Mutating a minibinder against a bacterial growth inhibitor

The target was a growth inhibitor protein from the Terrabacteria group, or possibly a single domain of it. Its binding site combined strands bearing leucine, tyrosine and aspartate side chains with nearby loops, including the N-terminal segment.

Target sequence: MFRPDLLSSRDVILVALPGHIPRRHEQQGNRPVIVIGLPWGEVRYPMLIVVPLTTQTGLWSRQNPSLYPCLEAGVGGLPQPSIVLLDQLRSIDPRRVLAYLGTLTPEQYIPIQSGLMQLCSQASIN

Starting binder, 89 residues: MTKEQQEARDKKLFEFNKELIKDLLSGEDREEALDELKEIFDKFGAKIGRKANAIRVAWLMSKEGQKATEEERAKKFKEILLKVLEESQ

The two are predicted to dock like this:
Amino acid sequence: MFRPDLLSSRDVILVALPGHIPRRHEQQGNRPVIVIGLPWGEVRYPMLIVVPLTTQTGLWSRQNPSLYPCLEAGVGGLPQPSIVLLDQLRSIDPRRVLAYLGTLTPEQYIPIQSGLMQLCSQASIN
Amino acid sequence: MTKEQQEARDKKLFEFNKELIKDLLSGEDREEALDELKEIFDKFGAKIGRKANAIRVAWLMSKEGQKATEEERAKKFKEILLKVLEESQ
């Protein structure tokens, strides 16, 4: 049985993302993801908060790098240059984890943290 | 990446692989198999673990691996690990 306590934020892992019916634009299948967070304290169920990656690029990724940061091949154990899909942030059950690829350095993680903060801070609280 | 960061990555990879092997094995042979795996990794370093993992990840992302059941993935991992160990001798 997989142990979720082996994972930390900034880890790059391979997961089996579930498919959806009808099929839309949510990522699915066996894909690399970055671990963003692990819920703390006593939890109802162990879950992971993740963002997936793709090797597909285009104008959308080049013109919006704060939402779609690029990682070079080798970073976090990734075999190819990859785009981080911050808009596909999701929770997954740790039983979907298939493999460990590597861990981002703090420096490599900065654009991801910054983009998520921007994405998740749009509402005014003042 | 610093030497300490690479060593931490290799240690985490080893612990992850150990957990996968525990799921494949049952009974008393489980602990003996884990001890043998540890001795092999100590002698040959993290290179074997990284090689086996790279092959396994490539397969998991392939058309075959995308369709594989949990049981088929476990069987494939064992096959890959044994092949990598055999080639390292």
């Amino acid at each position: 049985m997989f142990r979720p306590d082996l994972l930390s934020s900034r880890d790059v892992i391979l997961v089996a993302l579930p498919g959806h019916i009808p099929r839309r634009h949510e990522q699915q299948g066996n894909r690399p993801v970055i671990v963003i967070g692990l819920p703390w304290g006593e939890v109802r169920y162990p879950m992971l908060i993740v963002v997936p990656l793709t090797t597909q690029t285009g104008l959308w990724s080049r013109q919006n790098p704060s939402l779609y940061p690029c990682l070079e091949a080798g970073v976090g154990g990734l075999p190819q240059p990859s785009i981080v899909l911050l808009d596909q942030l999701r929770s997954i059950d740790p039983r979907r984890v298939l493999a460990y690829l590597g861990t981002l350095t703090p420096e490599q993680y900065i654009p991801i943290q910054s983009g998520l903060m921007q994405l998740c801070s749009q509402a005014s609280i003042n | 990446m610093t030497k300490e960061q690479q060593e931490a990555r290799d240690k985490k990879l080893f612990e992850f692989n150990k957990e996968l092997i525990k799921d494949l094995l049952s009974g008393e042979d489980r602990e003996e198999a884990l001890d043998e795996l540890k001795e092999i990794f100590d002698k040959f370093g993290a290179k074997i673990g990284r090689k086996a993992n790279a092959i396994r990840v490539a397969w998991l992302m392939s058309k075959e691996g995308q369709k594989a059941t949990e049981e088929e993935r476990a069987k494939k991992f064992k096959e890959i690990l044994l092949k990598v160990l055999e080639e390292s001798q």

The binder met this site mainly through helices 1 and 3, with further contacts from helices 4 and 5. All structures and effects on binding were computed predictions, not measurements. Each round mutated the running best, initially the starting binder.

Round 1 changed Arg56 to Met in helix 3, where the arginine hydrogen-bonded to the backbone of target Leu98. Introducing it brought a decline in predicted binding. Methionine found no lasting contact, and its side chain's inability to donate that hydrogen bond probably explained the loss.

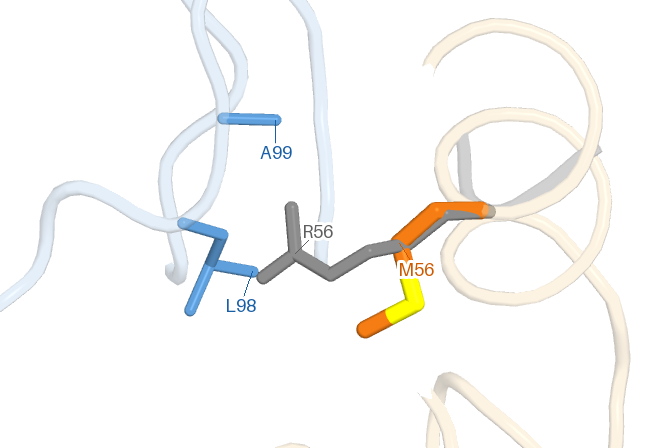
Binder Arg56 to Met, with the old side chain gray, the new one orange, and target Leu98 and Ala99 blue. In every panel, a dashed line is a polar contact in that particular model; the text counts only contacts that most of the models share.

Round 2 changed Leu34 to Ser in helix 2, away from the interface. Following the mutation, the binder was predicted to bind about as strongly as before. Serine did not reach the target either.

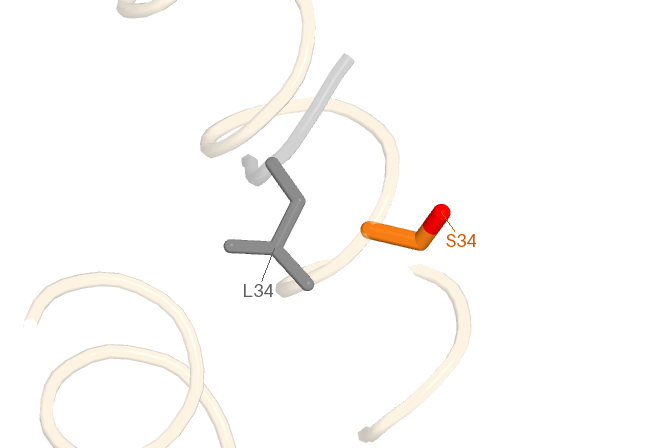
Binder Leu34 to Ser, with the old binder overlaid on the new pose.

Round 3 changed Asn53 to Trp in helix 3, replacing a hydrogen-bond partner of the target's Tyr100 backbone. This seemed to leave predicted affinity far lower. Tryptophan only grazed target Tyr100, and binder Arg9 lost its packing on that residue, suggesting that the bulky ring disturbed the surrounding fit.

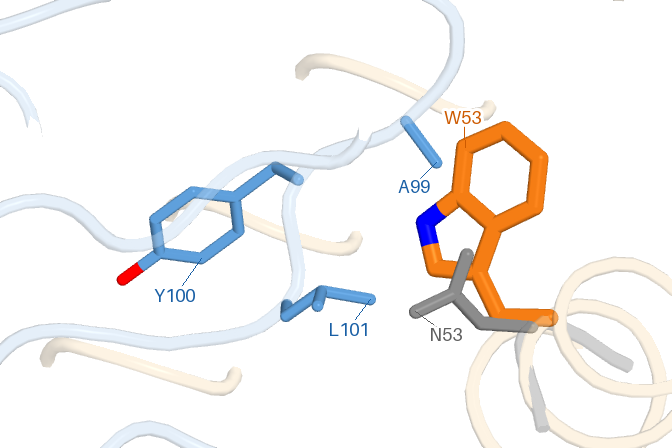
Binder Asn53 to Trp, with target Ala99, Tyr100 and Leu101.

Round 4 changed Gln5 to Arg in helix 1, where the glutamine brushed target Thr105. The predicted consequence was preserved binding. Arginine settled against Thr105 while binder Arg9 came off target Tyr100, possibly an even trade.

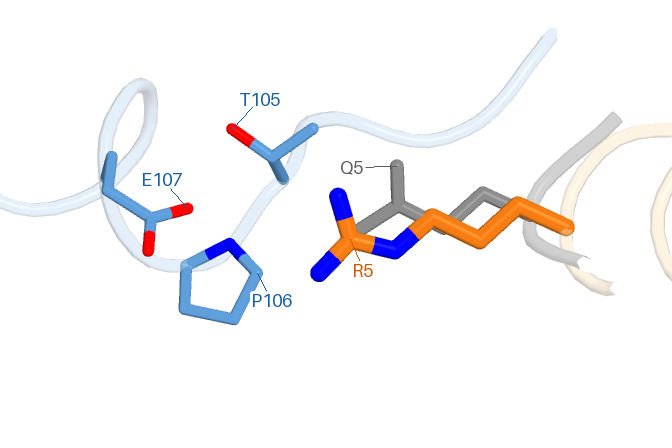
Binder Gln5 to Arg, with target Thr105, Pro106 and Glu107.

Round 5 changed Asn53 to Ala, again replacing the side chain bonded to the target's Tyr100 backbone. This mutation left modelled binding about as it was. Alanine made no lasting contact, so the bond appeared dispensable, and tryptophan's penalty had more likely come from its size.

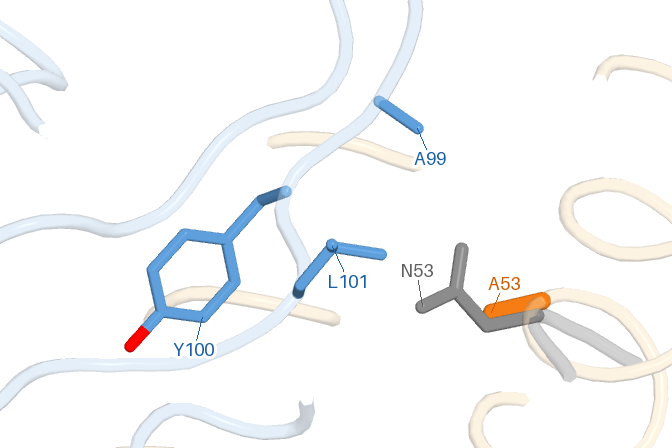
Binder Asn53 to Ala, with target Ala99, Tyr100 and Leu101.

Round 6 changed Lys12 to Met in helix 1. On the target, the lysine formed a salt bridge with Asp11, lay against Tyr100 and hydrogen-bonded to the Leu6 backbone. Introducing methionine gave a decline in computed binding. It packed against target Leu6, Leu7 and Tyr100, while binder Arg9 left target Gly102. Hydrophobic contact apparently could not replace the charged amine's interactions.

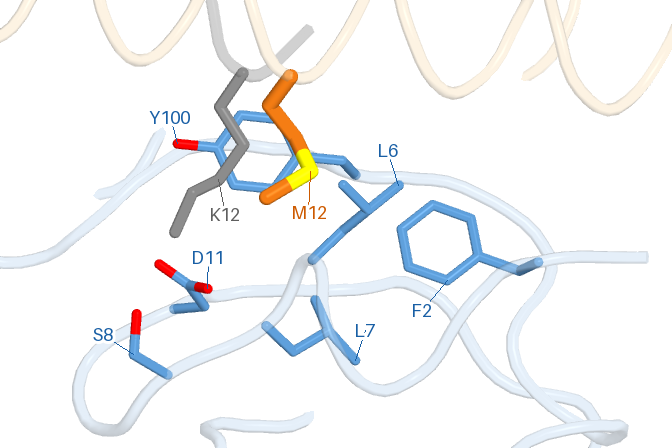
Binder Lys12 to Met, with target Leu6, Leu7, Asp11 and Tyr100.

Round 7 changed Leu60 to Thr in helix 3, where the leucine rested on target Leu14 and Leu98 and made a backbone hydrogen bond to target Asn30. Afterward, the binder was predicted to bind more weakly. Threonine kept the bond and touched Leu14 and Asn30, but missed Leu98. The shorter, more polar side chain probably covered this hydrophobic patch less well, and a new bond from binder Asp23 to the target's Phe2 backbone did not compensate.

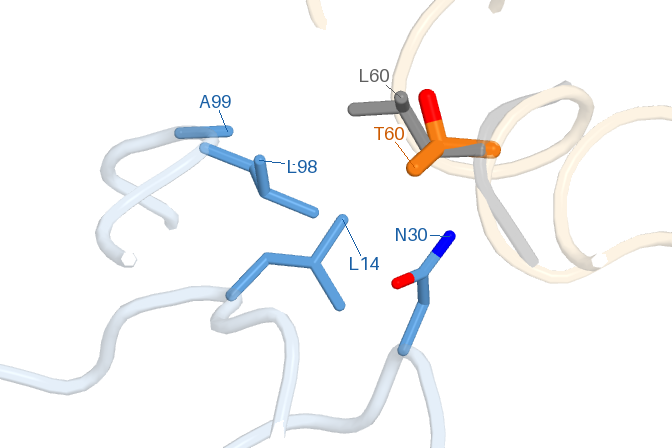
Binder Leu60 to Thr, with target Leu14, Asn30 and Leu98.

Round 8 changed Glu70 to Ala in helix 5, where the glutamate formed a salt bridge with target Arg95. Predicted affinity seemed to stay where it was. Alanine had no stable contact, implying that the bridge offered little net benefit.

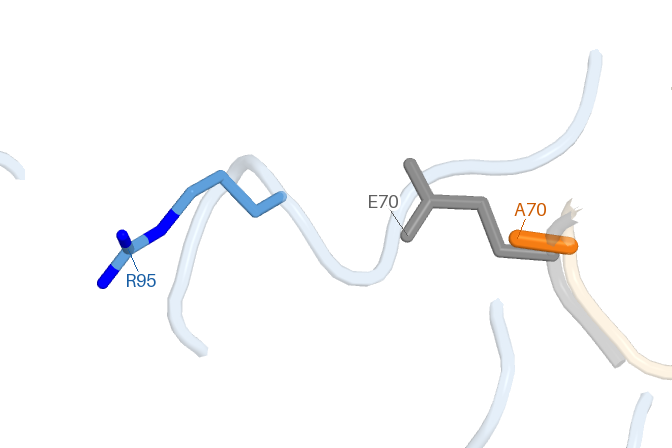
Binder Glu70 to Ala, with target Arg95.

Round 9 changed Lys12 to Val, replacing the partner of target Leu6, Asp11 and Tyr100. The computed consequence was greatly weakened binding. Valine touched target Phe2 and Leu6, and binder Glu15 gained contact with Leu6, but binder Phe16 lost target Tyr100. Valine lacked the salt bridge and, unlike methionine, also fell short of Tyr100, which may explain the larger drop.

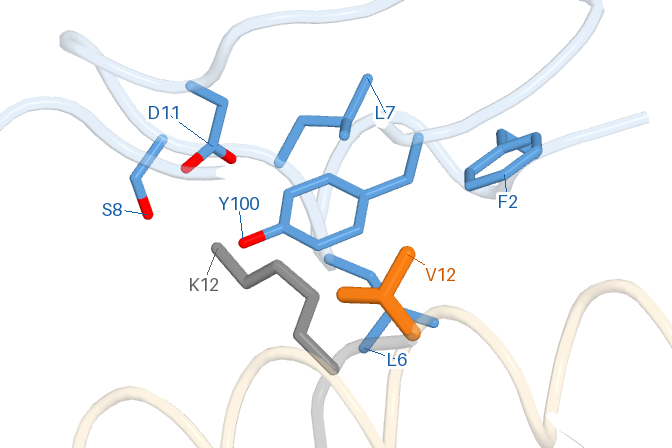
Binder Lys12 to Val, with target Phe2, Leu6, Asp11 and Tyr100.

Round 10 changed Glu15 to Met in helix 1, where the glutamate skimmed target Leu6. The substitution left predicted binding essentially unchanged. Methionine likewise only skimmed Leu6, presumably burying little extra surface, and binder Arg9 lost contact with target Gly102.

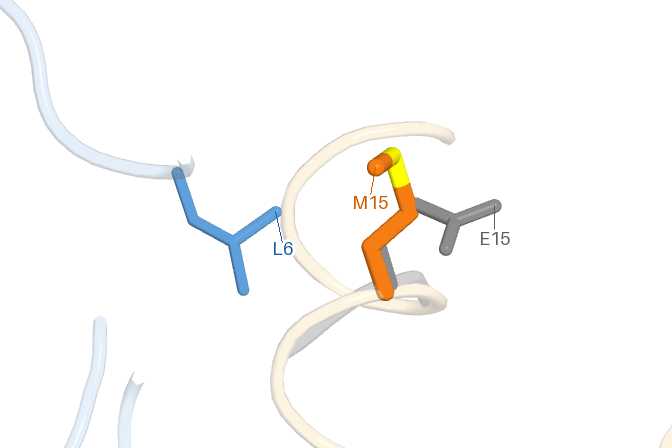
Binder Glu15 to Met, with target Leu6.

Round 11 changed Gln5 to Tyr, at the glancing contact with target Thr105. Introducing it produced no real shift in expected binding. The ring lay against target Thr105 and Pro106, but, as with arginine, added packing at this edge seemed to matter little.

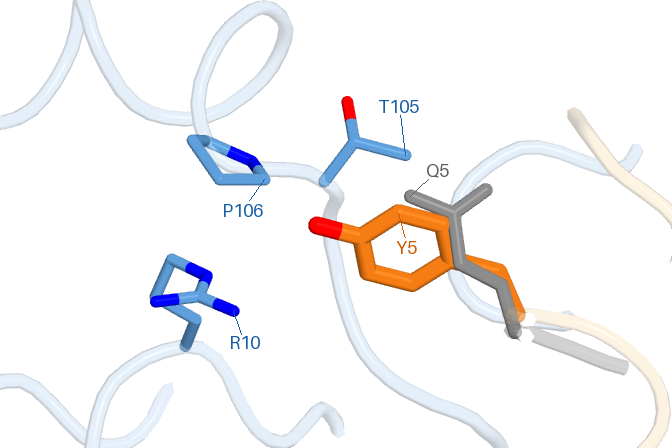
Binder Gln5 to Tyr, with target Arg10, Thr105 and Pro106.

Round 12 changed Glu70 to Lys, reversing the charge that had paired with target Arg95. Following this mutation, the binder was predicted to bind more strongly, and it became the running best. Lysine made no lasting target contact, binder Arg9 left target Gly102, and binder Asp23 lost its bond to the target's Met1 backbone. These contacts did not explain the gain. Since alanine had removed the bridge without benefit, lysine perhaps acted through overall charge or the binder's own structure.

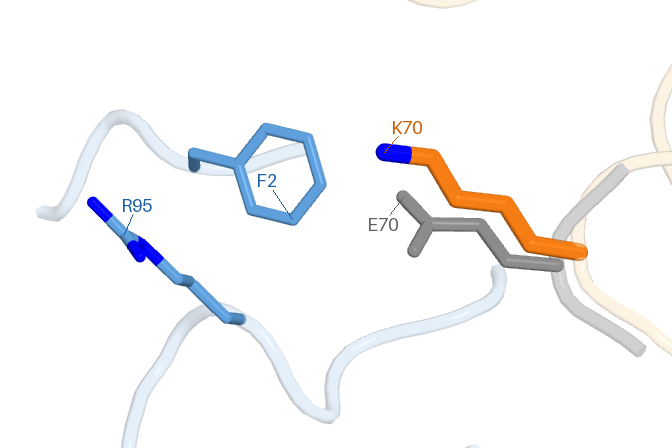
Binder Glu70 to Lys, with target Phe2 and Arg95.

Round 13, with Lys70 carried forward, changed Asp23 to Glu in helix 1, where the aspartate now just brushed target Phe2. This appeared to leave computed affinity where it was. Glutamate reached target Met1 and binder Met61 regained target Pro32, both apparently minor contacts. Asp23 was kept.

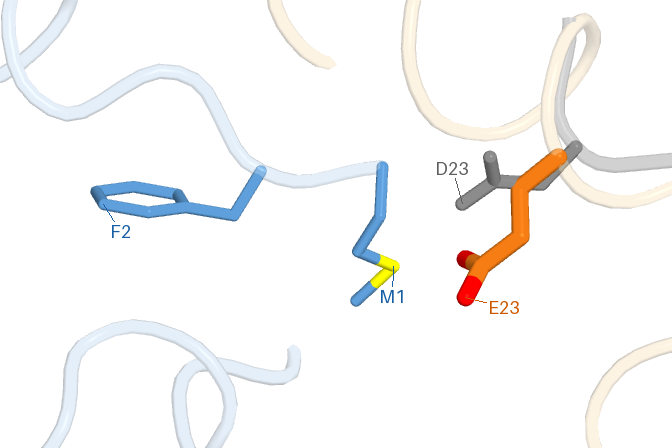
Binder Asp23 to Glu, with target Met1 and Phe2.

Round 14 changed Asp42 to Glu at a helix 2 position clear of the target. The modelled consequence was preserved binding. Glutamate also stayed clear, and the return of contacts from binder Asp23 and Met61 to target Met1 and Pro32, respectively, seemed to add little.

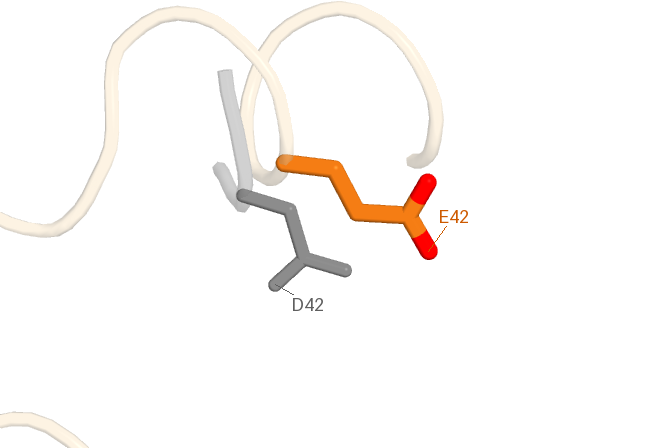
Binder Asp42 to Glu, with no target residue near enough to draw.

Round 15 changed Lys12 to Glu, where the lysine still paired with target Asp11 and lay against target Tyr100. This charge reversal sharply weakened predicted binding. Glutamate held no stable contact, probably because Asp11 repelled it. Binder Glu19 also lost its salt bridge to target Arg3, and new contacts from binder Arg9 to target Thr103 and binder Leu20 to target Leu98 did not make up the difference.

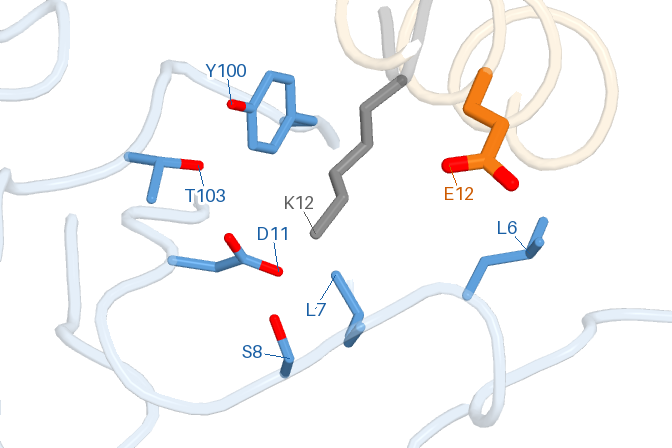
Binder Lys12 to Glu, with target Asp11, Tyr100 and Thr103.

Round 16 changed Arg73 to Gln in helix 5, where the arginine leaned on target Leu98. Introducing it gave a large improvement in predicted binding, and this design became the running best. Glutamine scarcely reached Leu98, while binder Glu19 gained packing on target Leu6 and binder Met61 on target Pro32. Removing the long, charged side chain may have let helices 1 and 3 seat better.

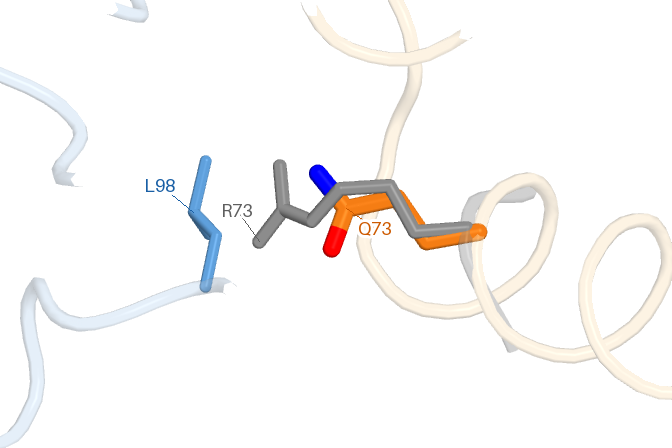
Binder Arg73 to Gln, with target Leu98.

Round 17, with Lys70 and Gln73 in place, changed Arg9 to Thr in helix 1, where the arginine stretched across target Tyr100 and Gly102. After this mutation, the binder was expected to bind far more weakly. Threonine kept only Tyr100. The Gly102 contact had disappeared harmlessly in earlier rounds, so arginine's length or charge probably mattered beyond that contact.

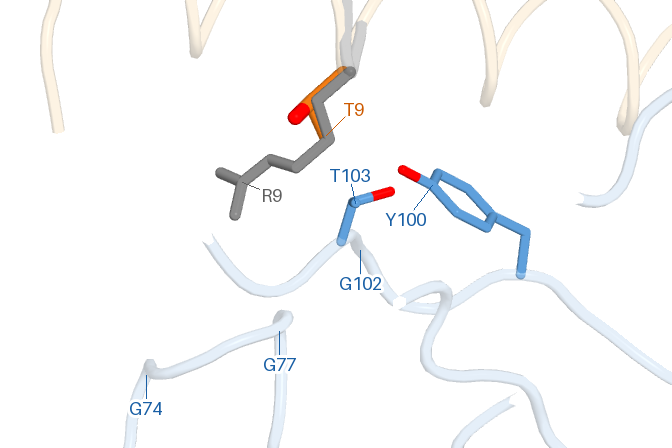
Binder Arg9 to Thr, with target Tyr100, Gly102 and Thr103.

Round 18 changed Phe16 to Tyr in helix 1, where the ring sat among target Leu7, Val97, Ala99 and Tyr100. Modelled affinity appeared to remain about level. Tyrosine retained those contacts and added target Leu6, suggesting that the shared aromatic ring did the work. Phe16 was kept.

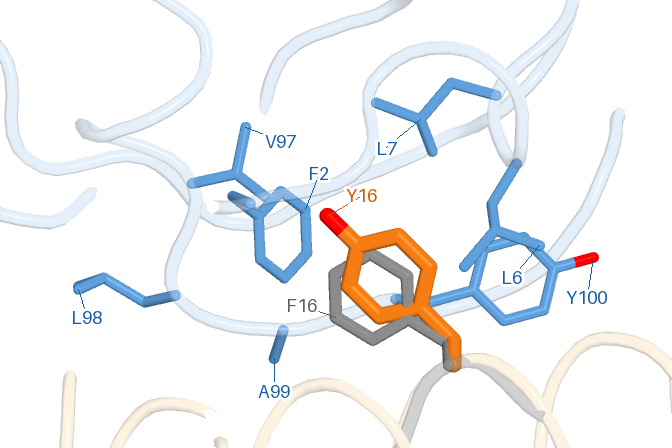
Binder Phe16 to Tyr, with target Leu6, Leu7, Val97, Ala99 and Tyr100.

Round 19 changed Gln73 to Leu, where the glutamine lightly touched target Leu98. The predicted consequence was preserved binding, and Gln73 stayed. Leucine's contact was equally faint, so the earlier gain likely came from removing arginine more than from anything particular to glutamine.

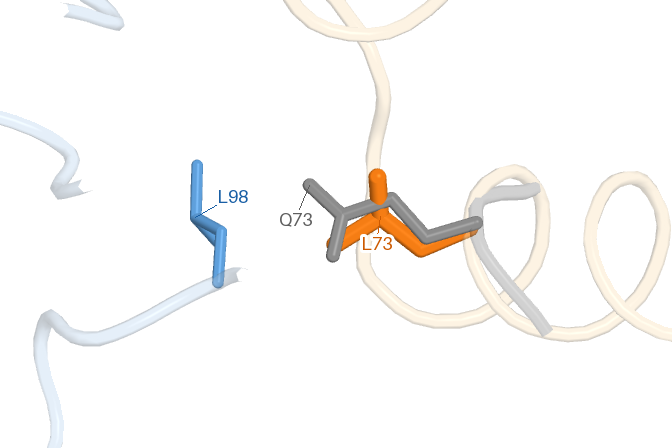
Binder Gln73 to Leu, with target Leu98.

The best design overall came from round 16 and carried Glu70 to Lys and Arg73 to Gln. It was predicted to bind far better than the starting binder, with a confidently modelled interface.

Final binder: MTKEQQEARDKKLFEFNKELIKDLLSGEDREEALDELKEIFDKFGAKIGRKANAIRVAWLMSKEGQKATKEEQAKKFKEILLKVLEESQ

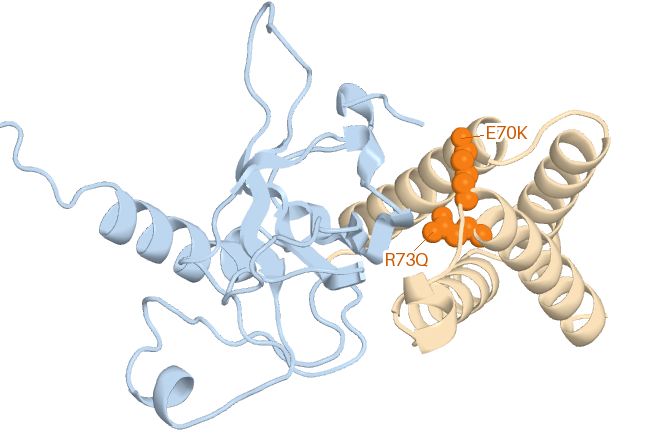
The final complex, with the target pale blue, the binder pale orange, and the side chains from Glu70 to Lys and Arg73 to Gln as orange spheres.

The predictions favored an interface carried by binder helices 1 and 3. In helix 1, they favored a long, positive Arg9 across target Tyr100 and Gly102, Lys12 paired with target Asp11, and either phenylalanine or tyrosine at position 16. In helix 3, they favored Arg56 as a hydrogen-bond donor to the target's Leu98 backbone and hydrophobic Leu60 spanning target Leu14 and Leu98, while position 53 accepted asparagine or alanine. Binder Leu13, Val57, Met61, Gly65 and Gln66 also made contacts but were never varied. At the margin, lysine was preferred at binder position 70 and uncharged glutamine or leucine over arginine at 73. The binder changes to avoid were a neutral or acidic residue at 12, a bulky ring at 53, methionine at 56, and a short side chain such as threonine at 9 or 60.